# Nanobody design against a DUF4258 domain-containing protein

The target is a DUF4258 domain-containing protein from Actinomycetes, possibly a single domain of it. The binder is a 126-residue nanobody (VHH). Every structure here is computed, and outcome labels come from predictions of the interface rather than from measured affinities.

Target sequence: MRIHLGLVTATPSVERKLRSKHRGLTLADVRAAIQWPAVCASAWDDHPEYGRRLMAIGNDGRGEIVCYLTPIPYWDEDADTWALRTAWRL

Starting binder: QVQLQESGGGLVQAGGSLRLSCAASGNTSSIGVTGWYRQAPGKERELVASIFGTGLTAYADSVKGRFTISRDNAKNTVYLQMNSLKPEDTAVYYCAAVTYRTLYDDGAGEENYGYWGQGTQVTVSS

The site is built mostly from the target's strands, with neighbouring loops at its edges. One part is largely nonpolar and includes Met55, Ile57, Tyr68, Trp88 and Leu90. The other mixes charged and aromatic side chains, including Asp45, His47, Tyr50 and Arg53.

In the starting model, the binder's CDR2 lies on the nonpolar part through Phe52, Leu56 and Ala58, while CDR3 reaches the mixed part through Tyr100, Arg101 and Tyr104. Numbering is sequential along each chain and follows no antibody scheme. Every swap is in the binder, and each candidate is made from and compared with the running best, initially the starting design.

## p.Arg101Glu

The change is p.Arg101Glu, and the predicted verdict is neutral for binding. This CDR3 position rests against target Tyr50 with either side chain. The binder's Tyr100 loses touch with target Asp45, and its Tyr104 loses a hydrogen bond to the Asp45 backbone, at no evident cost. Charge at 101 seems to matter little at this stage. The running best is unchanged.

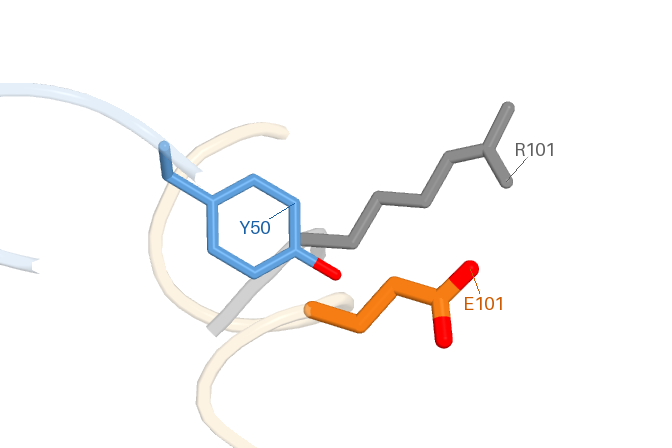
The p.Arg101Glu swap beside target Tyr50, with the old side chain in gray, the new one in orange and target residues in blue. Dashes in these pictures mark polar contacts in a single prediction; the text follows the consensus of the predictions, so the two can differ.

## p.Ala58His

Introducing p.Ala58His is predicted to leave binding to the target intact. Histidine keeps this CDR2 position's contact with target Leu90 and adds a hydrogen bond to target Glu64, while binder Leu56 slips off target Ser42. There is apparently room for a larger residue, but the extra bond brings no clear benefit, and alanine stays.

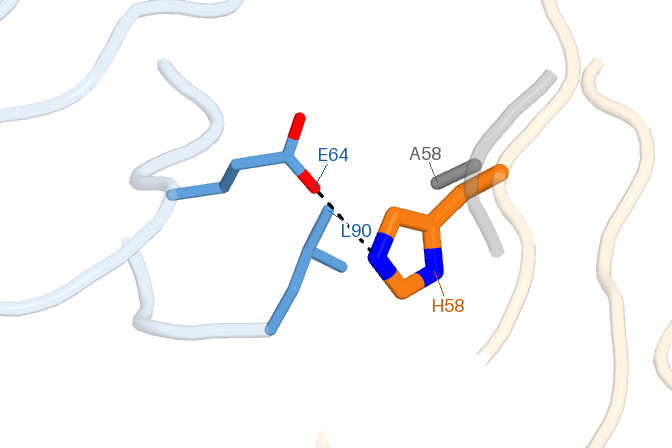
The p.Ala58His swap with target Glu64 and Leu90.

## p.Tyr100Ile

The p.Tyr100Ile mutant is classed by prediction as affinity-reducing. Tyrosine in this CDR3 position hydrogen-bonds to target Asp45 and lies against Asp45, His47 and Tyr50. Isoleucine retains only His47. A short, branched hydrocarbon probably cannot span this patch, and it has nothing to offer a carboxylate. The swap is dropped.

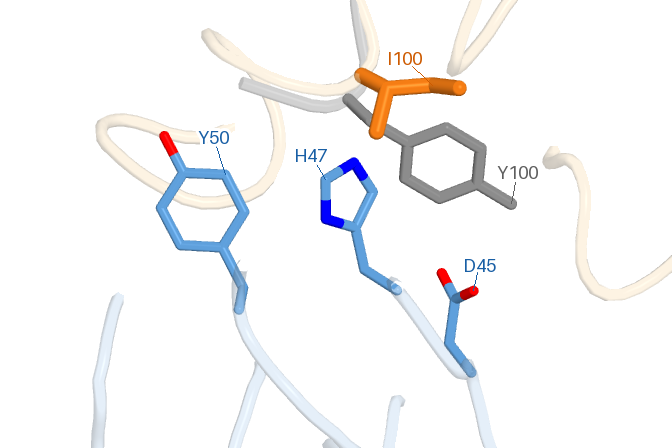
The p.Tyr100Ile swap with target Asp45, His47 and Tyr50.

## p.Tyr100Leu and p.Tyr104Ile

This candidate combines p.Tyr100Leu with p.Tyr104Ile, and the computed verdict is destabilizing for binding. Leu100 touches only target His47. Also in CDR3, Tyr104 had hydrogen-bonded to the backbone of target Asp45 and Gly51 while nestling among Asp45, His47, Tyr50, Arg53 and Tyr68. Isoleucine holds on to just Tyr50 and Tyr68.

The binder shifts on the target, and its Thr54 leaves target Ala43. Aliphatic residues seem a poor match for this polar, aromatic patch, although the loss cannot be divided between the swaps. Neither is kept.

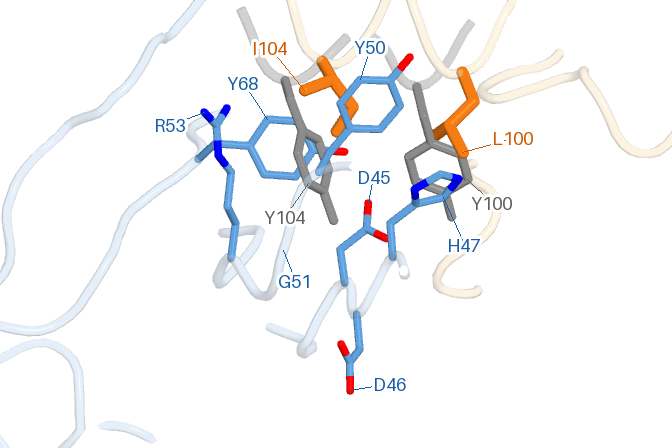
The p.Tyr104Ile and p.Tyr100Leu swaps with target residues including Asp45, His47, Tyr50, Arg53 and Tyr68.

## p.Phe52Leu and p.Tyr100Arg

Introducing p.Phe52Leu with p.Tyr100Arg is predicted to lower binding sharply. Beforehand, the Phe52 ring in CDR2 sits against target Met55 and Trp88, and Tyr100 engages the patch around target Asp45. Afterwards, the model cannot place the binder reliably, so there are no new contacts to interpret. Either swap could be responsible, and the running best stands.

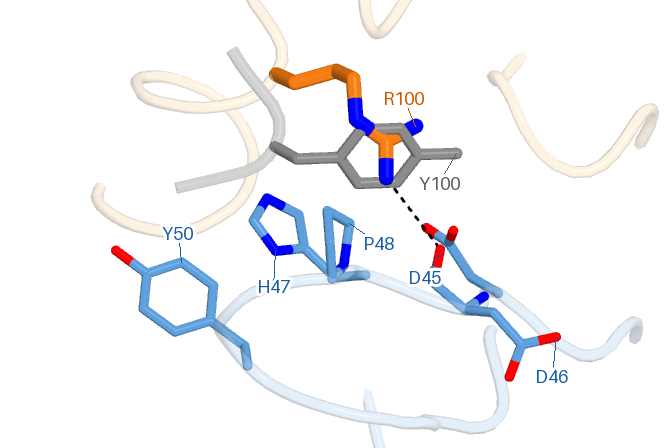
The p.Tyr100Arg swap with target Asp45, Asp46, His47, Pro48 and Tyr50.

## p.Phe52Leu and p.Gly107Leu

The double mutant carrying p.Phe52Leu and p.Gly107Leu is predicted to be strongly affinity-reducing. Again no trustworthy binding arrangement emerges. The swap shared with the previous candidate casts suspicion on removing the ring at 52. However, Gly107 in CDR3, which only grazes target Thr86 and Trp88, may have its own need to stay small or flexible. Both swaps are discarded.

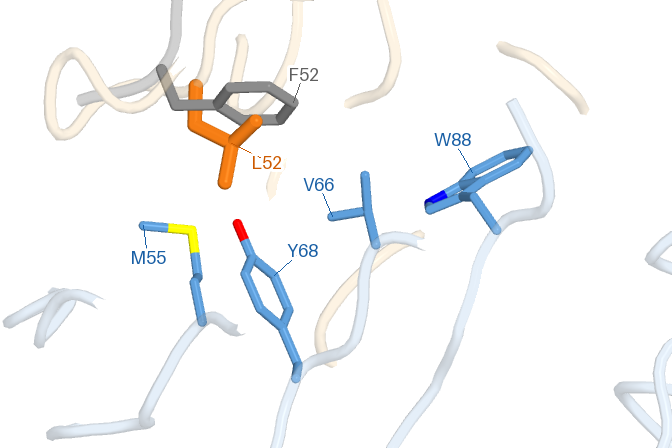
The p.Phe52Leu swap with target Met55, Val66, Tyr68 and Trp88.

## p.Asp106Tyr

For p.Asp106Tyr, the predicted verdict is stabilizing for binding. Aspartate and tyrosine alike make only glancing contact with target His22 and Thr86, so the contacts do not explain the gain. Removing a charge or altering the shape of CDR3 might contribute. This candidate becomes the running best.

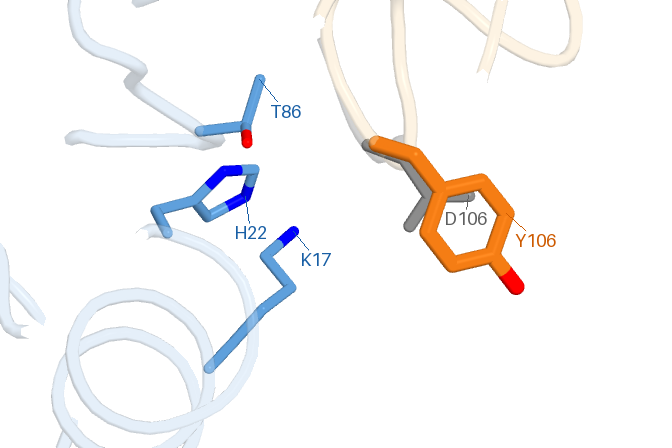
The p.Asp106Tyr swap with target Lys17, His22 and Thr86.

## p.Tyr100Arg

Introducing p.Tyr100Arg on its own is expected to leave binding about where it is. In the running best, Tyr100 now leans on target His47 and Tyr50 without bonding to Asp45. Arginine keeps His47, gives up Tyr50, forms a salt bridge with Asp45 and hydrogen-bonds to the backbone of target Asp46. Elsewhere, binder Arg101 pairs with target Glu49, framework Leu47 meets target Leu90, and binder Phe52 reaches target Ile57.

Arginine's length and charge plausibly let it replace tyrosine where isoleucine falls short. The result also adds to the suspicion on Leu52 in the earlier pair, although the background now differs. The swap is not carried forward from this candidate.

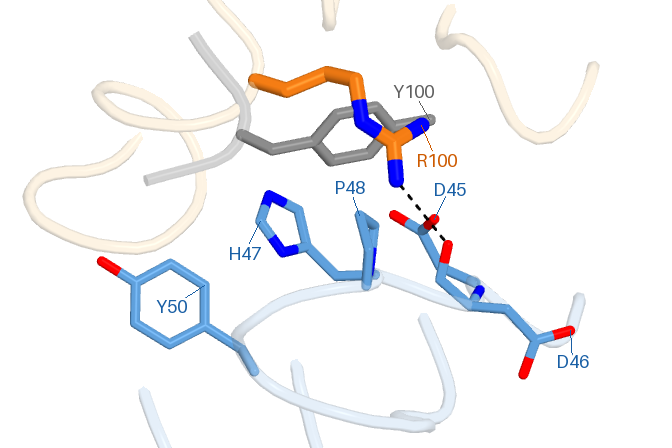
The p.Tyr100Arg swap with target Asp45, Asp46, His47 and Tyr50.

## p.Tyr100Arg and p.Gly109Glu

The mutant with p.Tyr100Arg and p.Gly109Glu is classed by prediction as affinity-enhancing. Arg100 again bonds to target Asp45 and the Asp46 backbone. Further along CDR3, Gly109 had only brushed target Trp88, whereas glutamate lies against Trp88 and His22 and hydrogen-bonds to the histidine.

The binder's Leu47 and Phe52 make the same additions as in the previous candidate, and its Tyr104 gains a hydrogen bond to target Arg53. Some close contacts with target Ala43, Asp45 and Tyr68 are lost. Since Arg100 alone is neutral, the gain probably comes from Glu109, by itself or in cooperation with the arginine. Both swaps enter the running best.

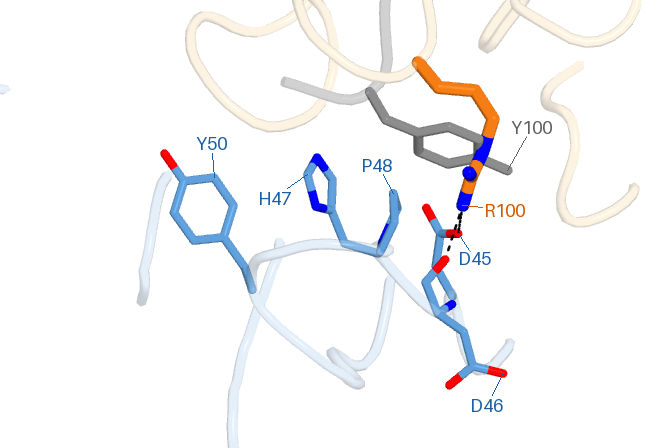
The p.Tyr100Arg swap, made here alongside p.Gly109Glu, with target Asp45, Asp46, His47 and Tyr50.

## p.Gly107Arg

The change is p.Gly107Arg, and the computed verdict is strongly destabilizing for binding. Glycine just skims target Trp88, and arginine finds no lasting partner. Binder Glu109 loses its hydrogen bond to target His22 and its contact with Trp88, while binder Tyr104 loses its bond to target Arg53.

A bulky side chain here may distort CDR3, which would also fit the earlier candidate containing Leu107. The target's nearby Lys21 and Arg23 could make a positive charge less welcome still. Glycine stays.

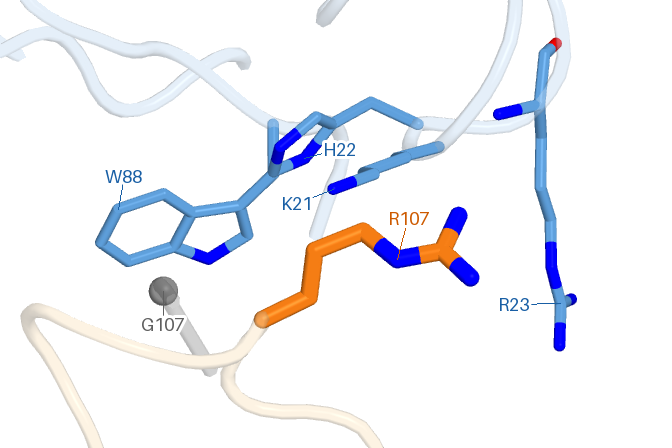
The p.Gly107Arg swap with target Lys21, His22, Arg23 and Trp88.

## p.Phe52Tyr

Introducing p.Phe52Tyr is predicted to raise binding to the target. The ring keeps the contacts that phenylalanine now makes with target Met55, Ile57, Val66 and Trp88, and tyrosine adds a hydrogen bond to Trp88. Framework Asp61 also gains a hydrogen bond to target Asn59. The likely advantage is a polar anchor obtained without giving up any nonpolar fit. This candidate is the new running best.

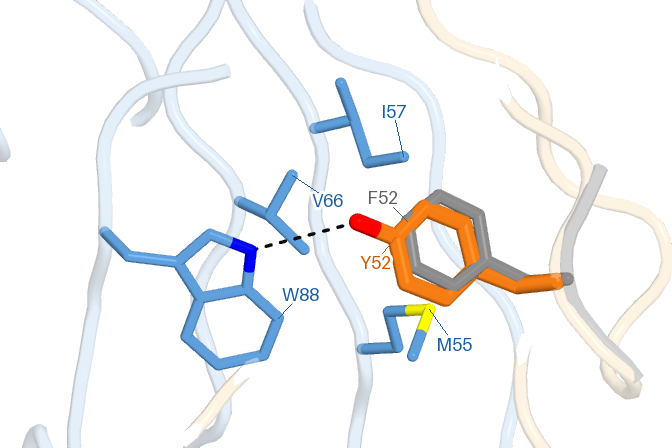
The p.Phe52Tyr swap with target Met55, Ile57, Val66 and Trp88.

## p.Asp105Glu

The p.Asp105Glu mutant is predicted to be affinity-neutral. Aspartate at this CDR3 position hydrogen-bonds to target Tyr50, while the longer glutamate makes no consistent contact. The salt bridge from binder Arg101 to target Glu49 also disappears. These bonds appear dispensable, perhaps because water can replace them. The running best keeps aspartate.

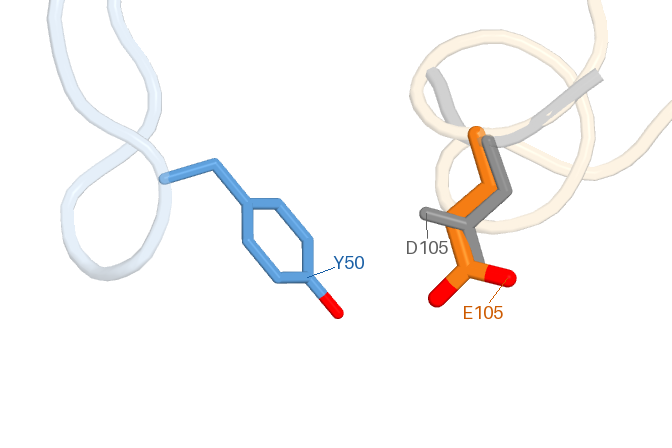
The p.Asp105Glu swap beside target Tyr50.

## p.Thr34Val and p.Asp105Glu

With p.Thr34Val and p.Asp105Glu together, the predicted verdict is neutral for binding. Position 34 in CDR1 has no regular contact with the target as either threonine or the similarly shaped valine. Glu105 again gives up the hydrogen bond to target Tyr50 and only brushes that residue. Both swaps seem tolerated, but neither is adopted.

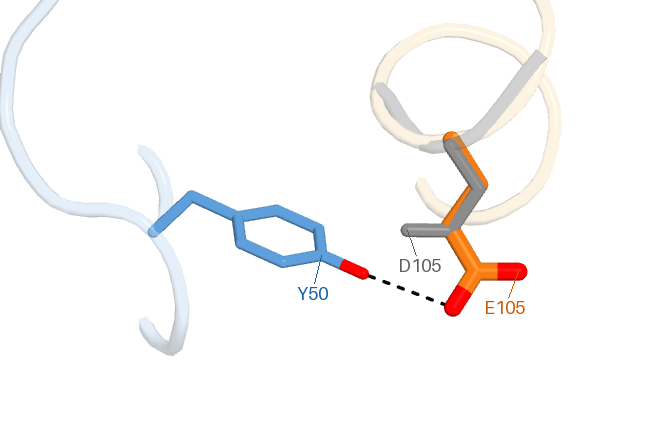
The p.Asp105Glu swap, made here alongside p.Thr34Val, beside target Tyr50.

## p.Thr102Pro

Introducing p.Thr102Pro is predicted to lower binding by a wide margin. Neither residue holds a contact with the target, yet the binder settles into a different position. Its Tyr52 loses both its hydrogen bond and its close fit to target Trp88, and its Arg100 loses the bond to the target's Asp46 backbone. Proline restricts the backbone and removes an amide hydrogen, so it probably reshapes CDR3. Threonine is retained.

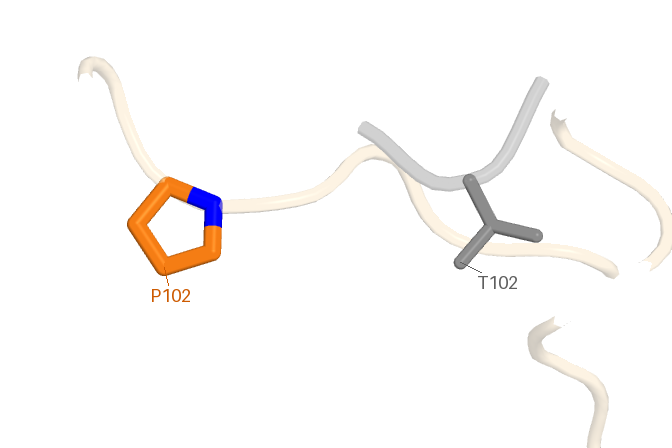
The p.Thr102Pro swap, with the old binder laid onto the new pose and no target residue close enough to draw.

## p.Thr54Arg

The p.Thr54Arg mutant is classed by prediction as strongly affinity-reducing. Threonine in CDR2 fits against target Asp45 and Met55. Arginine abandons both and hydrogen-bonds to the backbone of target Trp44, with no salt bridge to Asp45. Binder Tyr52 also loses its bond to target Trp88. The position seems to need a compact side chain, even with an acid close by. The swap is dropped.

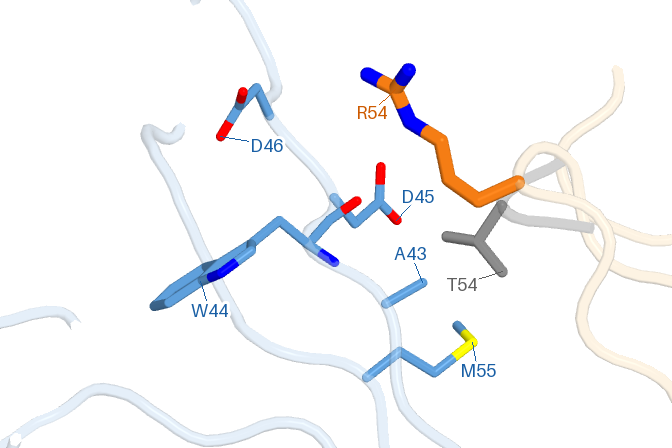
The p.Thr54Arg swap with target Ala43, Trp44, Asp45, Asp46 and Met55.

## p.Leu103Ile

The change is p.Leu103Ile, and the computed verdict is destabilizing for binding. Leucine in CDR3 rests on target Trp88, and isoleucine touches both Trp88 and Tyr68, so the contacts do not account for the decline. Branching closer to the backbone may suit the loop less well. The running best keeps leucine.

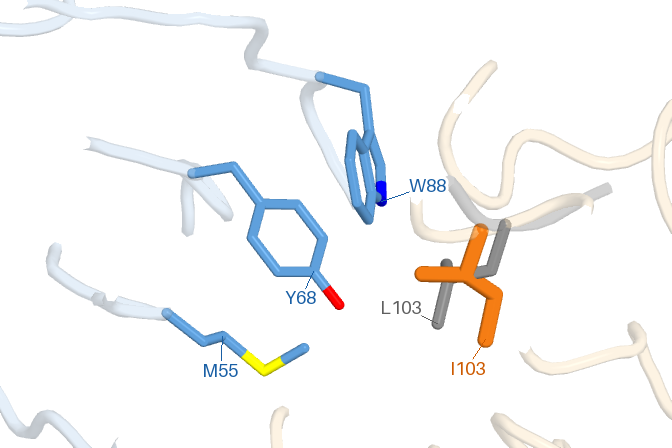
The p.Leu103Ile swap with target Met55, Tyr68 and Trp88.

## p.Leu56Met

Introducing p.Leu56Met is expected to lower binding substantially. Both residues cover target Ala41, Ser42, Ala43, Met55 and Ile57, but their CDR2 neighbours are affected. Binder Tyr52 and Ala58 lose contact with target Ile57, and Tyr52 loses its hydrogen bond to Trp88. A new contact between binder Arg100 and target His47 does not compensate. Leucine's compact, branched shape probably seats CDR2 better than the longer methionine, and leucine stays.

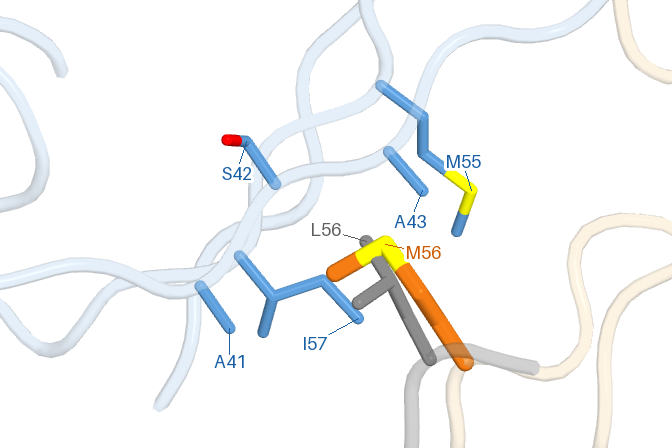
The p.Leu56Met swap with target Ala41, Ser42, Ala43, Met55 and Ile57.

## p.Tyr52Met

The p.Tyr52Met mutant is predicted to be strongly affinity-reducing. Methionine still meets target Met55, Ile57 and Val66 but loses Trp88 entirely. Binder Asp61 loses its bond to target Asn59, while binder Arg100 picks up target His47. Together with the candidates containing Leu52, this suggests that position 52 needs an aromatic ring to engage Trp88, and that hydrophobicity alone is insufficient. The swap is not kept.

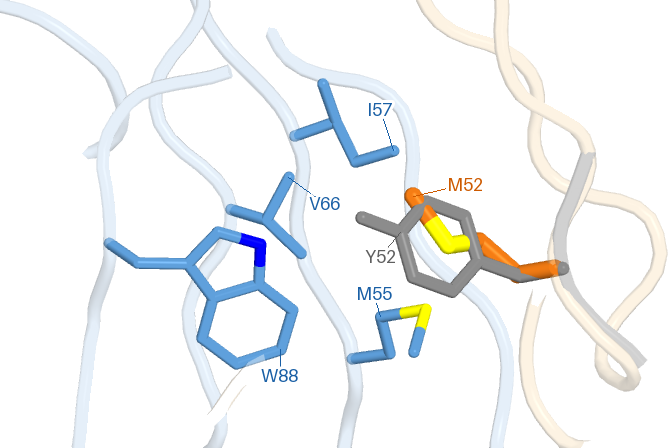
The p.Tyr52Met swap with target Met55, Ile57, Val66 and Trp88.

## The resulting design

The overall best is the candidate that introduced p.Phe52Tyr, which also carries p.Tyr100Arg, p.Asp106Tyr and p.Gly109Glu. Its predicted binding is far better than that of the starting design, and its interface is modelled with confidence.

Final binder: QVQLQESGGGLVQAGGSLRLSCAASGNTSSIGVTGWYRQAPGKERELVASIYGTGLTAYADSVKGRFTISRDNAKNTVYLQMNSLKPEDTAVYYCAAVTRRTLYDYGAEEENYGYWGQGTQVTVSS

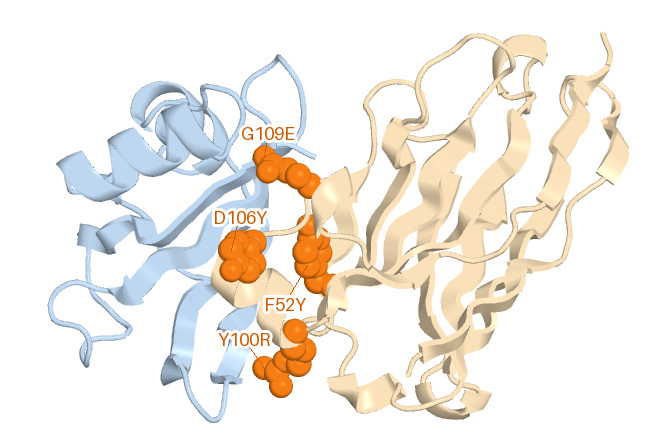
The whole final complex, with the target in pale blue, the binder in pale orange and the side chains that differ from the start as orange spheres.

## What this target wants from a binder

On the nonpolar surface around target Met55, Ile57 and Trp88, the predictions favor a precise fit. That means an aromatic ring at binder position 52, preferably tyrosine, a compact threonine at 54, and leucine at 56 and 103.

Around target Asp45, they favor long side chains with polar ends: arginine or tyrosine at binder position 100, and tyrosine at 104, although 104 is only varied as part of a pair. Glutamate at 109, introduced with Arg100, links target His22 and Trp88. Tyrosine at 106 is favored for reasons the contacts leave open. Binder positions 34, 58, 101 and 105 tolerate the swaps tried.

The predictions argue against aliphatic residues at 52 and 100, arginine at 54, proline at 102 and bulk in place of Gly107. Even conservative swaps at 56 and 103 carry a predicted cost. An added contact is no guarantee of improvement, and the designs the predictions favor keep the binder seated on target Trp88 and the loops around it undisturbed.